Changing a nanobody against a YcfA family protein

Target, a YcfA family protein from Cyanophyceae: MIPITSVFYSVVLVQNLVHQPFSTEVSQSILYIFNIVKKDKLIELLKNSPNNVKFSDIRKLLELEGFALDRITGSHHIFKKDETILVIPVHNNRVKSVYIKRVLELIEGEQS

Starting nanobody, numbered sequentially along the chain: EVQLVESGGGLVQAGGSLRLSCVASGIIVSTSWLAWYRQPPGNERDWVATIEGSFIDWADSVKGRFTVSRDNAKNTLYLQMNSLEPEDTATYYCWDIRYDIWGQGTLVTVSS

Structure prediction before any mutation:
Amino acid sequence: MIPITSVFYSVVLVQNLVHQPFSTEVSQSILYIFNIVKKDKLIELLKNSPNNVKFSDIRKLLELEGFALDRITGSHHIFKKDETILVIPVHNNRVKSVYIKRVLELIEGEQS
Amino acid sequence: EVQLVESGGGLVQAGGSLRLSCVASGIIVSTSWLAWYRQPPGNERDWVATIEGSFIDWADSVKGRFTVSRDNAKNTLYLQMNSLEPEDTATYYCWDIRYDIWGQGTLVTVSS
Repeated sequence: MIPITSVFYSVVLVQNLVHQPFSTEVSQSILYIFNIVKKDKLIELLKNSPNNVKFSDIRKLLELEGFALDRITGSHHIFKKDETILVIPVHNNRVKSVYIKRVLELIEGEQS
Repeated sequence: EVQLVESGGGLVQAGGSLRLSCVASGIIVSTSWLAWYRQPPGNERDWVATIEGSFIDWADSVKGRFTVSRDNAKNTLYLQMNSLEPEDTATYYCWDIRYDIWGQGTLVTVSS
């Protein structure tokens, strides 16, 4: 079974080689699928290796989930989405596993 | 309006115990993102703990010595401090992370 990421990269490479503009509907579909695959890969990475996670990786996942960085107070990075906040302390560009697990619980709860 | 009022500070000998209170209004303590910070004399505020629901994270310097509890009827967060050391001398602050509101602080002095 061919991974979705391999198919996605193949489609993007072919269109770049042909140098033809995407239709709006095709471009939106490819971008949508790319973002879903990117998010799912980040989720699986963090589930399998929640220790010593780079802040940039959890930030990418939070942004794909619709959270925006609202402010930073000391080490505490505060993210907001509507009425929900998440607090992520960052030390040496790393985030403790307890916050990674908290984020994953929140994301899976919303998907249910 | 969100308000936080700390109390319970005082003078205690090294090895002793003390319980601080943070009485809140305008928020629900049991579901809010809250933190304890402390400011040693002549120094900047240092992080002590971050709490939300059943989640808690501690600074390494207090881990195992400090615990939290709540009284939901009084909308109060407690900080139980055990095995106190002179380095724990500081003004202790309760912080509501969502609204960026701090209490006035309560002074804890640990004598050697």

All structures and outcomes here are computed predictions, and none has been tested by experiment.

1. Problem: What happens when the binder changes D to I at position 57 and R to Y at position 98? Solution: Predicted affinity falls sharply. D57 forms a salt bridge with target K96 and a hydrogen bond with target Y99, while R98 bonds to the backbone of target E83 and rests against I85. The variant has no reliable placement, and either lost charge could be responsible. The starting nanobody remains the working design.

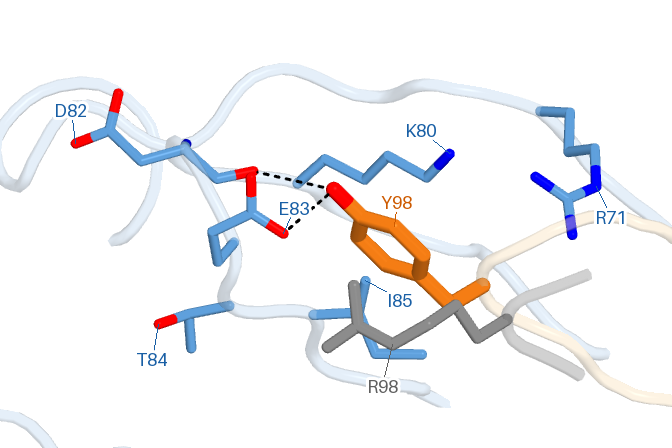
R to Y at position 98 near target R71, E83 and I85, with the old side chain gray, the new one orange and target residues blue. Each close-up shows one of several predicted models, with close polar atoms joined by dashes; the text goes by what most predictions agree on, which may be fewer bonds.

2. Problem: How does the binder fare with I to L at position 97 and R to L at position 98? Solution: Computed binding goes far down. I97 normally lies against target I78 and V87, next to R98 and its bond to target E83. With both leucines, the complex is uncertain. Altered branching at 97 or lost polarity at 98 may matter, and neither change is kept.

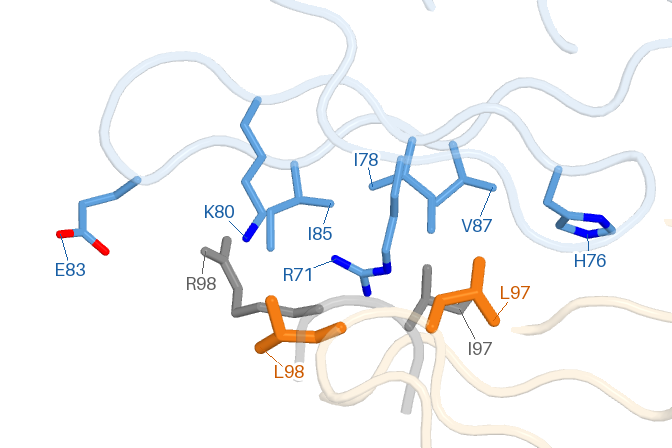
I to L at position 97 and R to L at position 98, with target I78, E83, I85 and V87.

3. Problem: What does F to L at position 55 do? Solution: Predicted affinity decreases, so F55 stays. Like phenylalanine, leucine in this CDR2 position touches target V98 and Y99, and it also reaches R102. Elsewhere, binder Y37 and W47 gain contacts, while R98 loses its bond to the target E83 backbone. That loss, or the smaller side chain, may outweigh the gains.

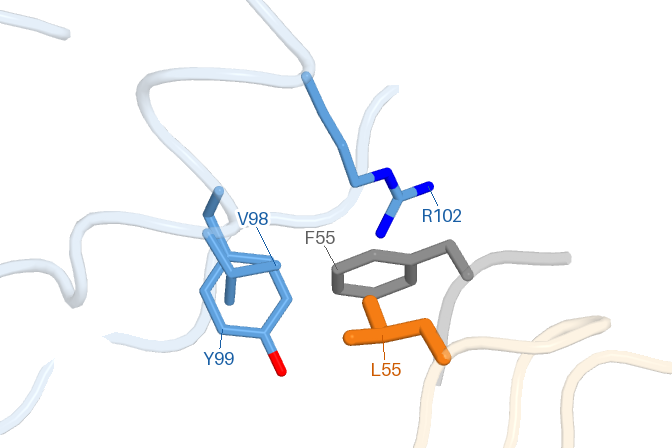
F to L at position 55, beside target V98, Y99 and R102.

4. Problem: What follows from T to G at position 50? Solution: The change is expected to hurt binding and is dropped. The threonine hydrogen bonds to target H76, whereas glycine makes no lasting contact. Binder Y37 and W95 find new contacts, but these apparently cannot offset the missing bond and the accompanying loss of the one between binder R98 and target E83.

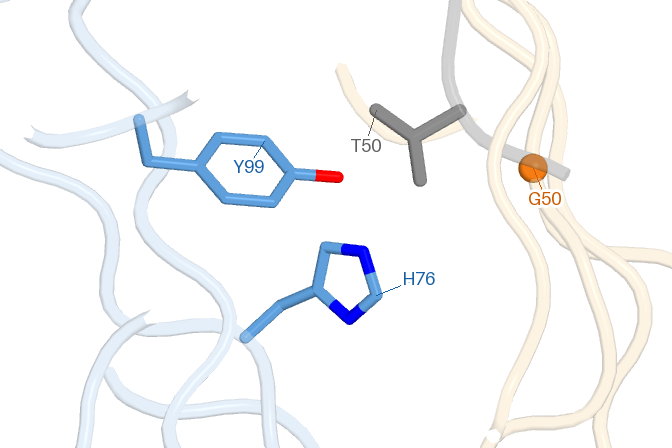
T to G at position 50, with target H76 and Y99.

5. Problem: What is the effect of I to D at position 97? Solution: Predicted affinity decreases greatly, and I97 is retained. This CDR3 residue bonds through its backbone to target R71 and sets its side chain against I78 and V87. Aspartate yields no dependable binding arrangement, plausibly because burying a charge against that nonpolar surface is costly.

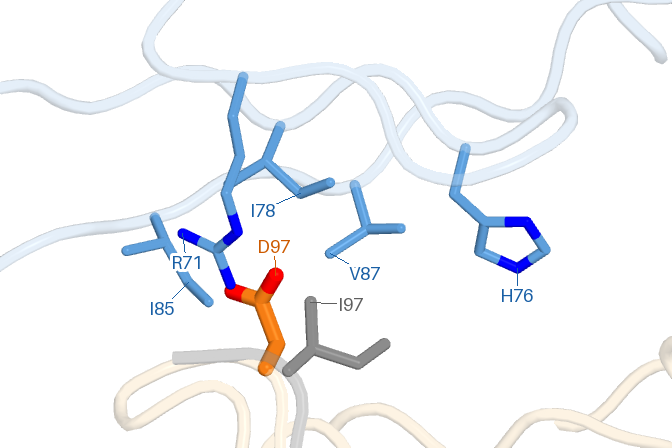
I to D at position 97, overlaid on the earlier pose with target R71, I78 and V87.

6. Problem: What comes of E to N at position 52 together with F to M at position 55? Solution: Predicted affinity rises greatly, and this becomes the working design. N52 replaces a salt bridge to target R102 with a hydrogen bond. M55 keeps the contacts with target V98 and Y99 and adds R102. Binder W33, D57 and R98 also gain packing against target Y99, V98 and E83, respectively. A compact amide and a flexible methionine may let the binder settle closer to the target helix, though neither change can be credited alone.

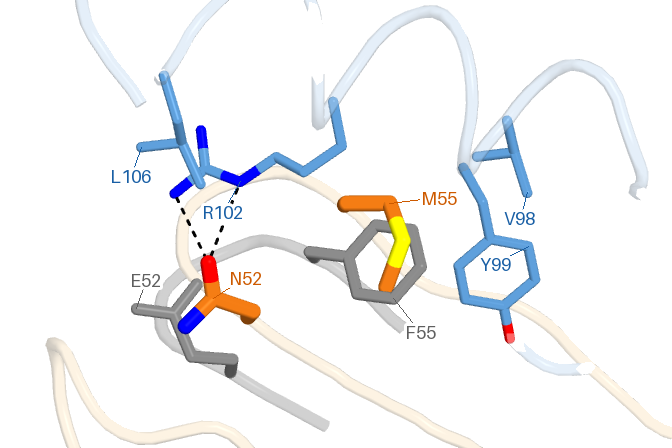
E to N at position 52 and F to M at position 55, with target V98, Y99, R102 and L106.

7. Problem: How does the working design respond to D to N at position 57 and R to Y at position 98? Solution: Computed binding goes down steeply, so both are discarded. In the working design, D57 pairs with target K96, and R98 now forms a salt bridge with target E83. The variant cannot be placed with confidence, perhaps because neutral side chains can supply neither charge pair.

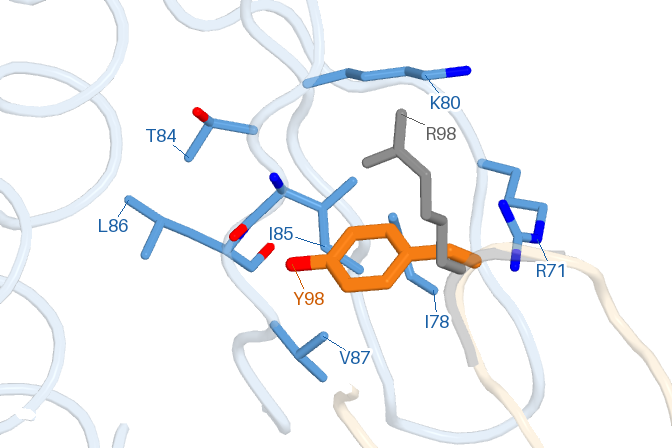
R to Y at position 98, overlaid on the earlier pose with target R71, I78, K80 and I85.

8. Problem: What about N to W at position 52 with D to M at position 57? Solution: The pair is expected to hurt binding badly and is not kept. The bond from N52 to target R102 and those from D57 to target K96 and Y99 give way to an uncertain complex. Tryptophan may crowd the helix, and methionine has no charge to offer the lysine.

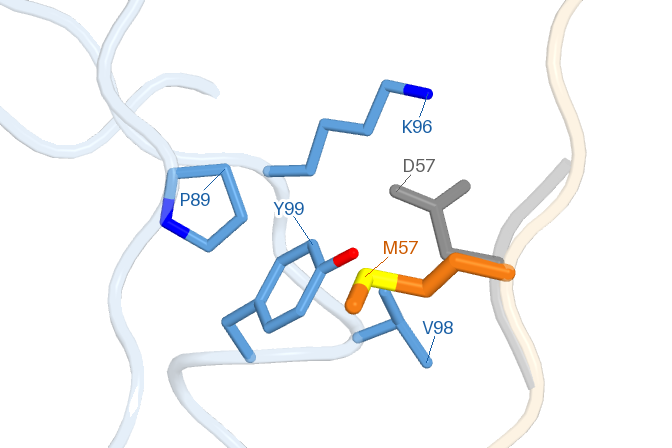
D to M at position 57, overlaid on the earlier pose with target K96, V98 and Y99.

9. Problem: What results from N to D at position 52 and D to N at position 57? Solution: Predicted affinity falls a long way, leaving the working design as it is. The swap preserves net charge but moves the acid from beside target K96 to beside target R102, and no trustworthy pose emerges. Where the charge sits seems to matter more than the total.

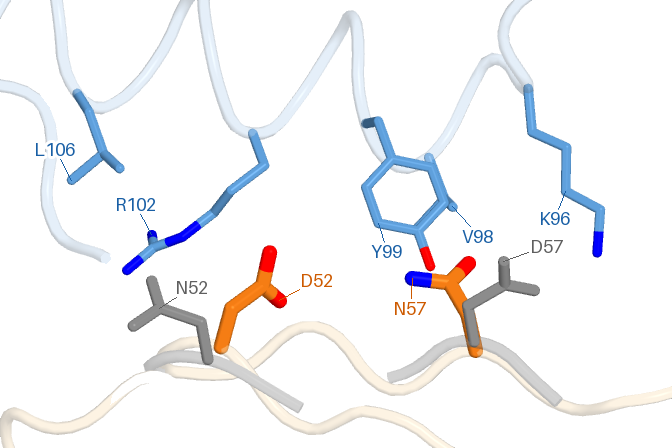
N to D at position 52 and D to N at position 57, overlaid on the earlier pose with target K96, Y99 and R102.

10. Problem: What does D to G at position 57 do? Solution: There is a large decrease in predicted affinity, and D57 stays. Glycine removes the side chain that pairs with target K96, bonds to Y99 and touches V98, and the binder's placement becomes unreliable. This single change suggests that the aspartate is an anchor, although added loop flexibility could contribute.

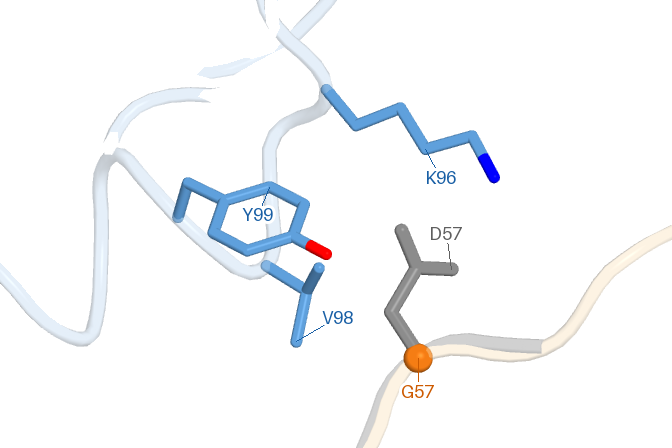
D to G at position 57, overlaid on the earlier pose with target K96, V98 and Y99.

11. Problem: How do G to P at position 53 and D to E at position 57 affect the design? Solution: Computed binding goes down heavily, and neither is adopted. G53 only grazes target R102, while D57 engages target K96 and Y99. The variant has no well-defined pose. Proline may distort CDR2, or the longer glutamate may misplace its charge, but this design cannot separate the two.

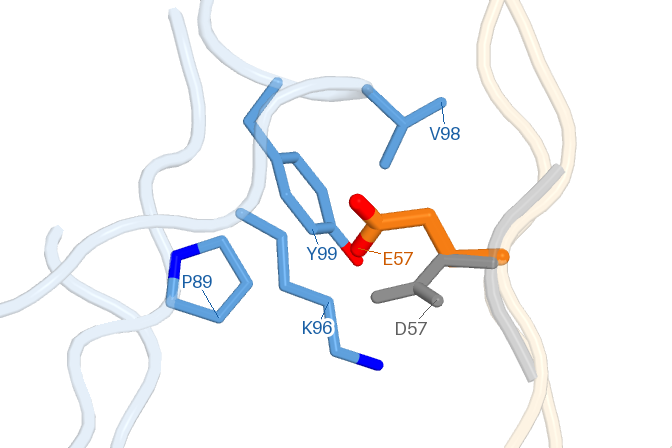
D to E at position 57, overlaid on the earlier pose with target P89, K96, V98 and Y99.

12. Problem: What happens with M to P at position 55 and D to I at position 100? Solution: Predicted affinity decreases sharply, so the working design stands. M55 covers target V98, Y99 and R102, whereas binder D100 merely brushes target R71. No new contacts can be assigned reliably. Proline is the likelier cause, since it shortens the side chain and constrains the backbone, but it is not tested alone.

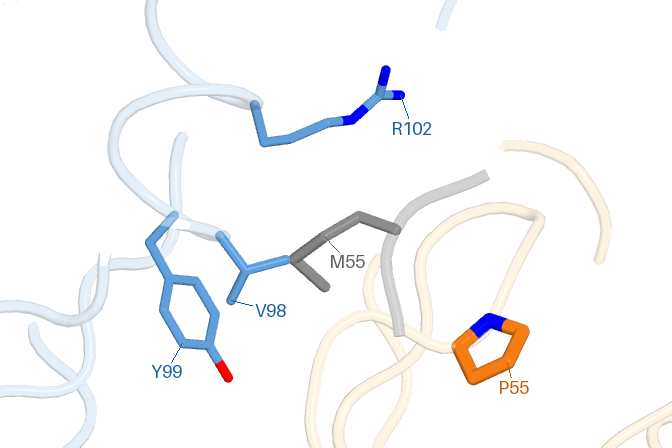
M to P at position 55, overlaid on the earlier pose with target V98, Y99 and R102.

13. Problem: What is the effect of N to D at position 52 by itself? Solution: Predicted affinity falls steeply, and N52 is retained. Asparagine hydrogen bonds to target R102, and aspartate might seem a natural partner for that arginine, yet it gives no convincing complex. The contacts do not explain this, especially as the starting design accommodates a negatively charged glutamate here.

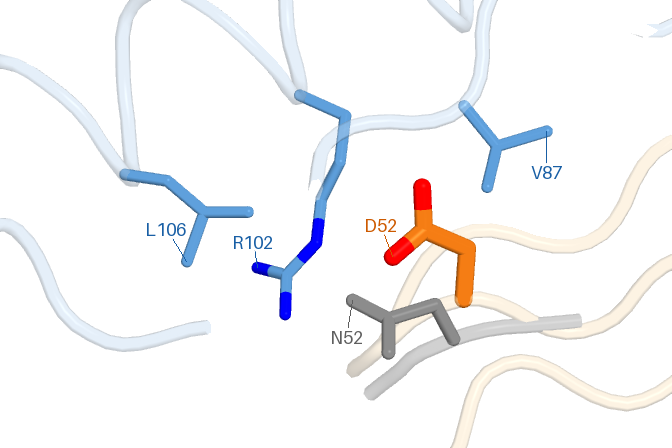
N to D at position 52, overlaid on the earlier pose with target V87, R102 and L106.

14. Problem: What follows from W to I at position 33 and M to F at position 55? Solution: These changes are expected to hurt binding severely and are set aside. W33, in CDR1, bonds to the backbone of target I85 and lies across I85, L86, V87, Y99 and R102, while M55 rests on the helix. The variant's position is unresolved. Since the starting design accommodates F55, suspicion falls mainly on losing the tryptophan.

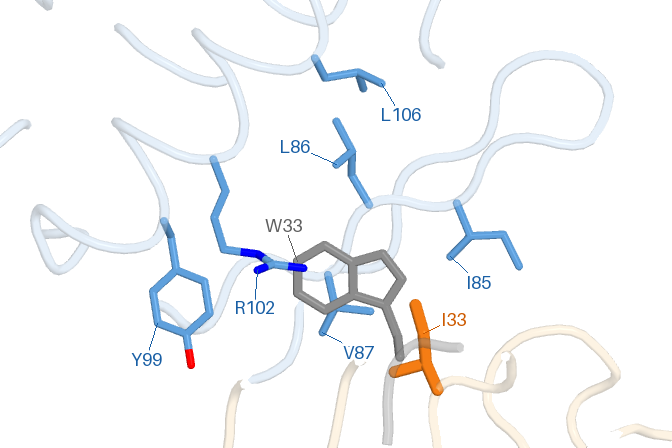
W to I at position 33, with target I85, L86, V87, Y99 and R102.

15. Problem: How does R to K at position 98 fare? Solution: Predicted affinity increases, making this the working design. Lysine keeps the salt bridge and backbone bond to target E83 and the packing against E83 and I85, though the backbone bond to target R71 disappears. Binder T50 now touches target Y99, and binder I97 reaches target I85. The slimmer side chain may allow a closer fit while preserving the charge pair.

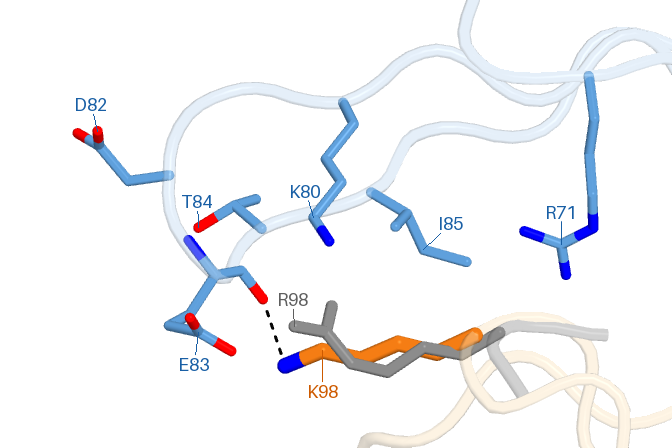
R to K at position 98, with target R71, E83 and I85.

16. Problem: What does W to I at position 33 do on its own? Solution: Computed binding goes far down, so W33 stays. Its ring spans from target I85, L86 and V87 on the strand to Y99, R102 and L106 on the helix. Isoleucine leaves the complex poorly defined, probably because it can neither cover that surface nor donate a side-chain hydrogen bond to the target I85 backbone.

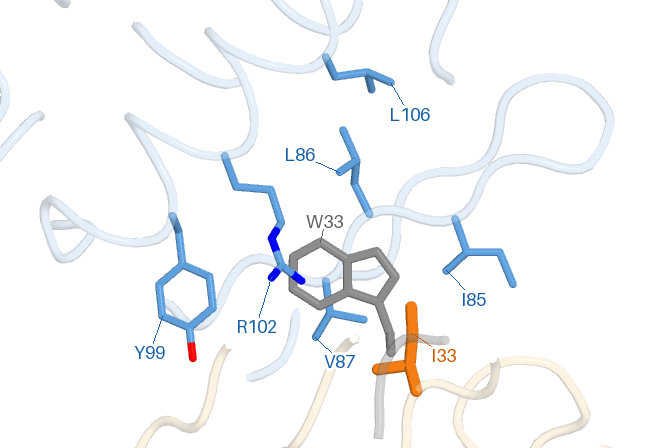
W to I at position 33, beside target I85, L86, V87, Y99, R102 and L106.

17. Problem: What comes of K to L at position 98? Solution: Predicted affinity decreases greatly, and K98 is kept. Leucine could in principle rest against target I85 as lysine does, but it cannot reproduce the salt bridge with target E83. No reliable pose is found, which suggests that nonpolar contact alone is insufficient here.

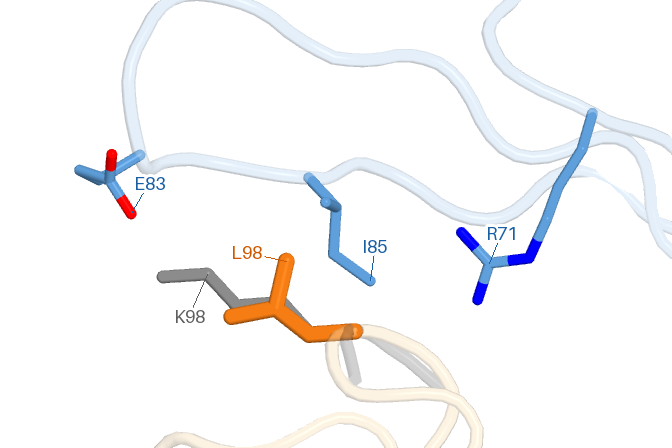
K to L at position 98, overlaid on the earlier pose with target R71, E83 and I85.

18. Problem: What happens with N to Q at position 52? Solution: Predicted affinity is essentially unchanged, and the working design keeps N52. Glutamine still hydrogen bonds to target R102 but lacks the additional backbone bond that N52 makes in the working design. Binder W33 loses contact with target R102, while binder D100 gains one with target R71. An amide of either length appears to suit this site.

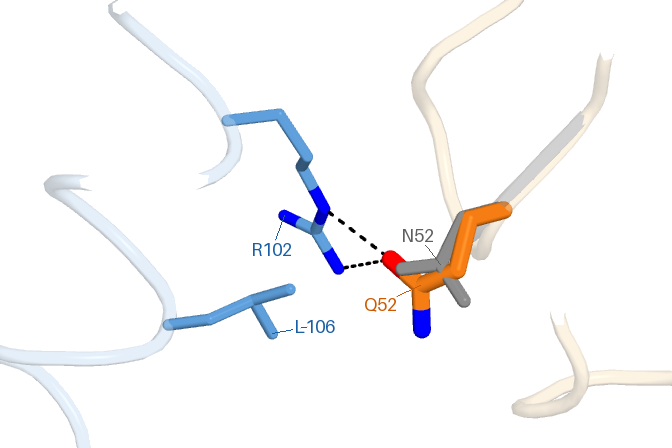
N to Q at position 52, with target R102 and L106.

The best design overall is design 15, with a confidently modelled interface and predicted affinity far above the start. It carries E to N at position 52, F to M at position 55 and R to K at position 98.

Its sequence is: EVQLVESGGGLVQAGGSLRLSCVASGIIVSTSWLAWYRQPPGNERDWVATINGSMIDWADSVKGRFTVSRDNAKNTLYLQMNSLEPEDTATYYCWDIKYDIWGQGTLVTVSS

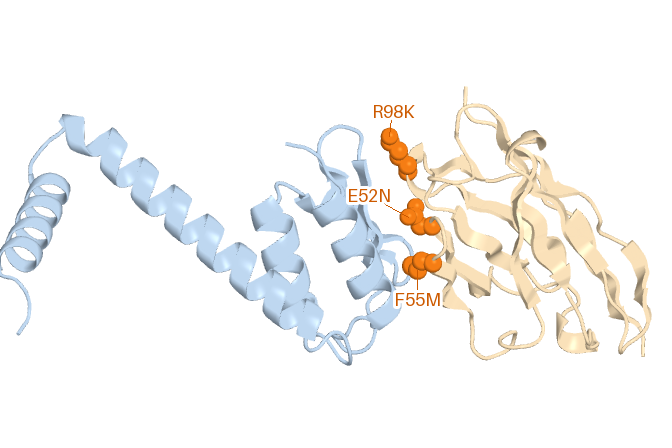
The whole final complex, with the target pale blue, the binder pale orange and the side chains that differ from the start as orange spheres.

Against this target, the predictions favor a nonpolar center flanked by charge pairs. In the center, binder W33 provides a broad ring and a hydrogen bond donor across the target's strand and helix, and I97 provides a branched nonpolar side chain for target I78, I85 and V87. On the flanks, they favor aspartate at position 57 for target K96 and Y99, and a positive residue at position 98 for target E83, with lysine ahead of arginine.

Along the helix, the preferred combination is a neutral amide at position 52, facing target R102, with methionine at position 55. Binder T50 supplies a useful hydrogen bond to target H76. Binder W47 and W95 also touch that histidine, though no design tests them.

The predictions argue against shrinking W33, putting glycine at 50 or 57, placing aspartate at 52 or 97, and using leucine at 55 or 98. Every design that replaces D57 or removes the positive charge at 98 has much lower computed binding. Prolines at 53 and 55 and tryptophan at 52 also call for caution, although they appear only alongside other changes.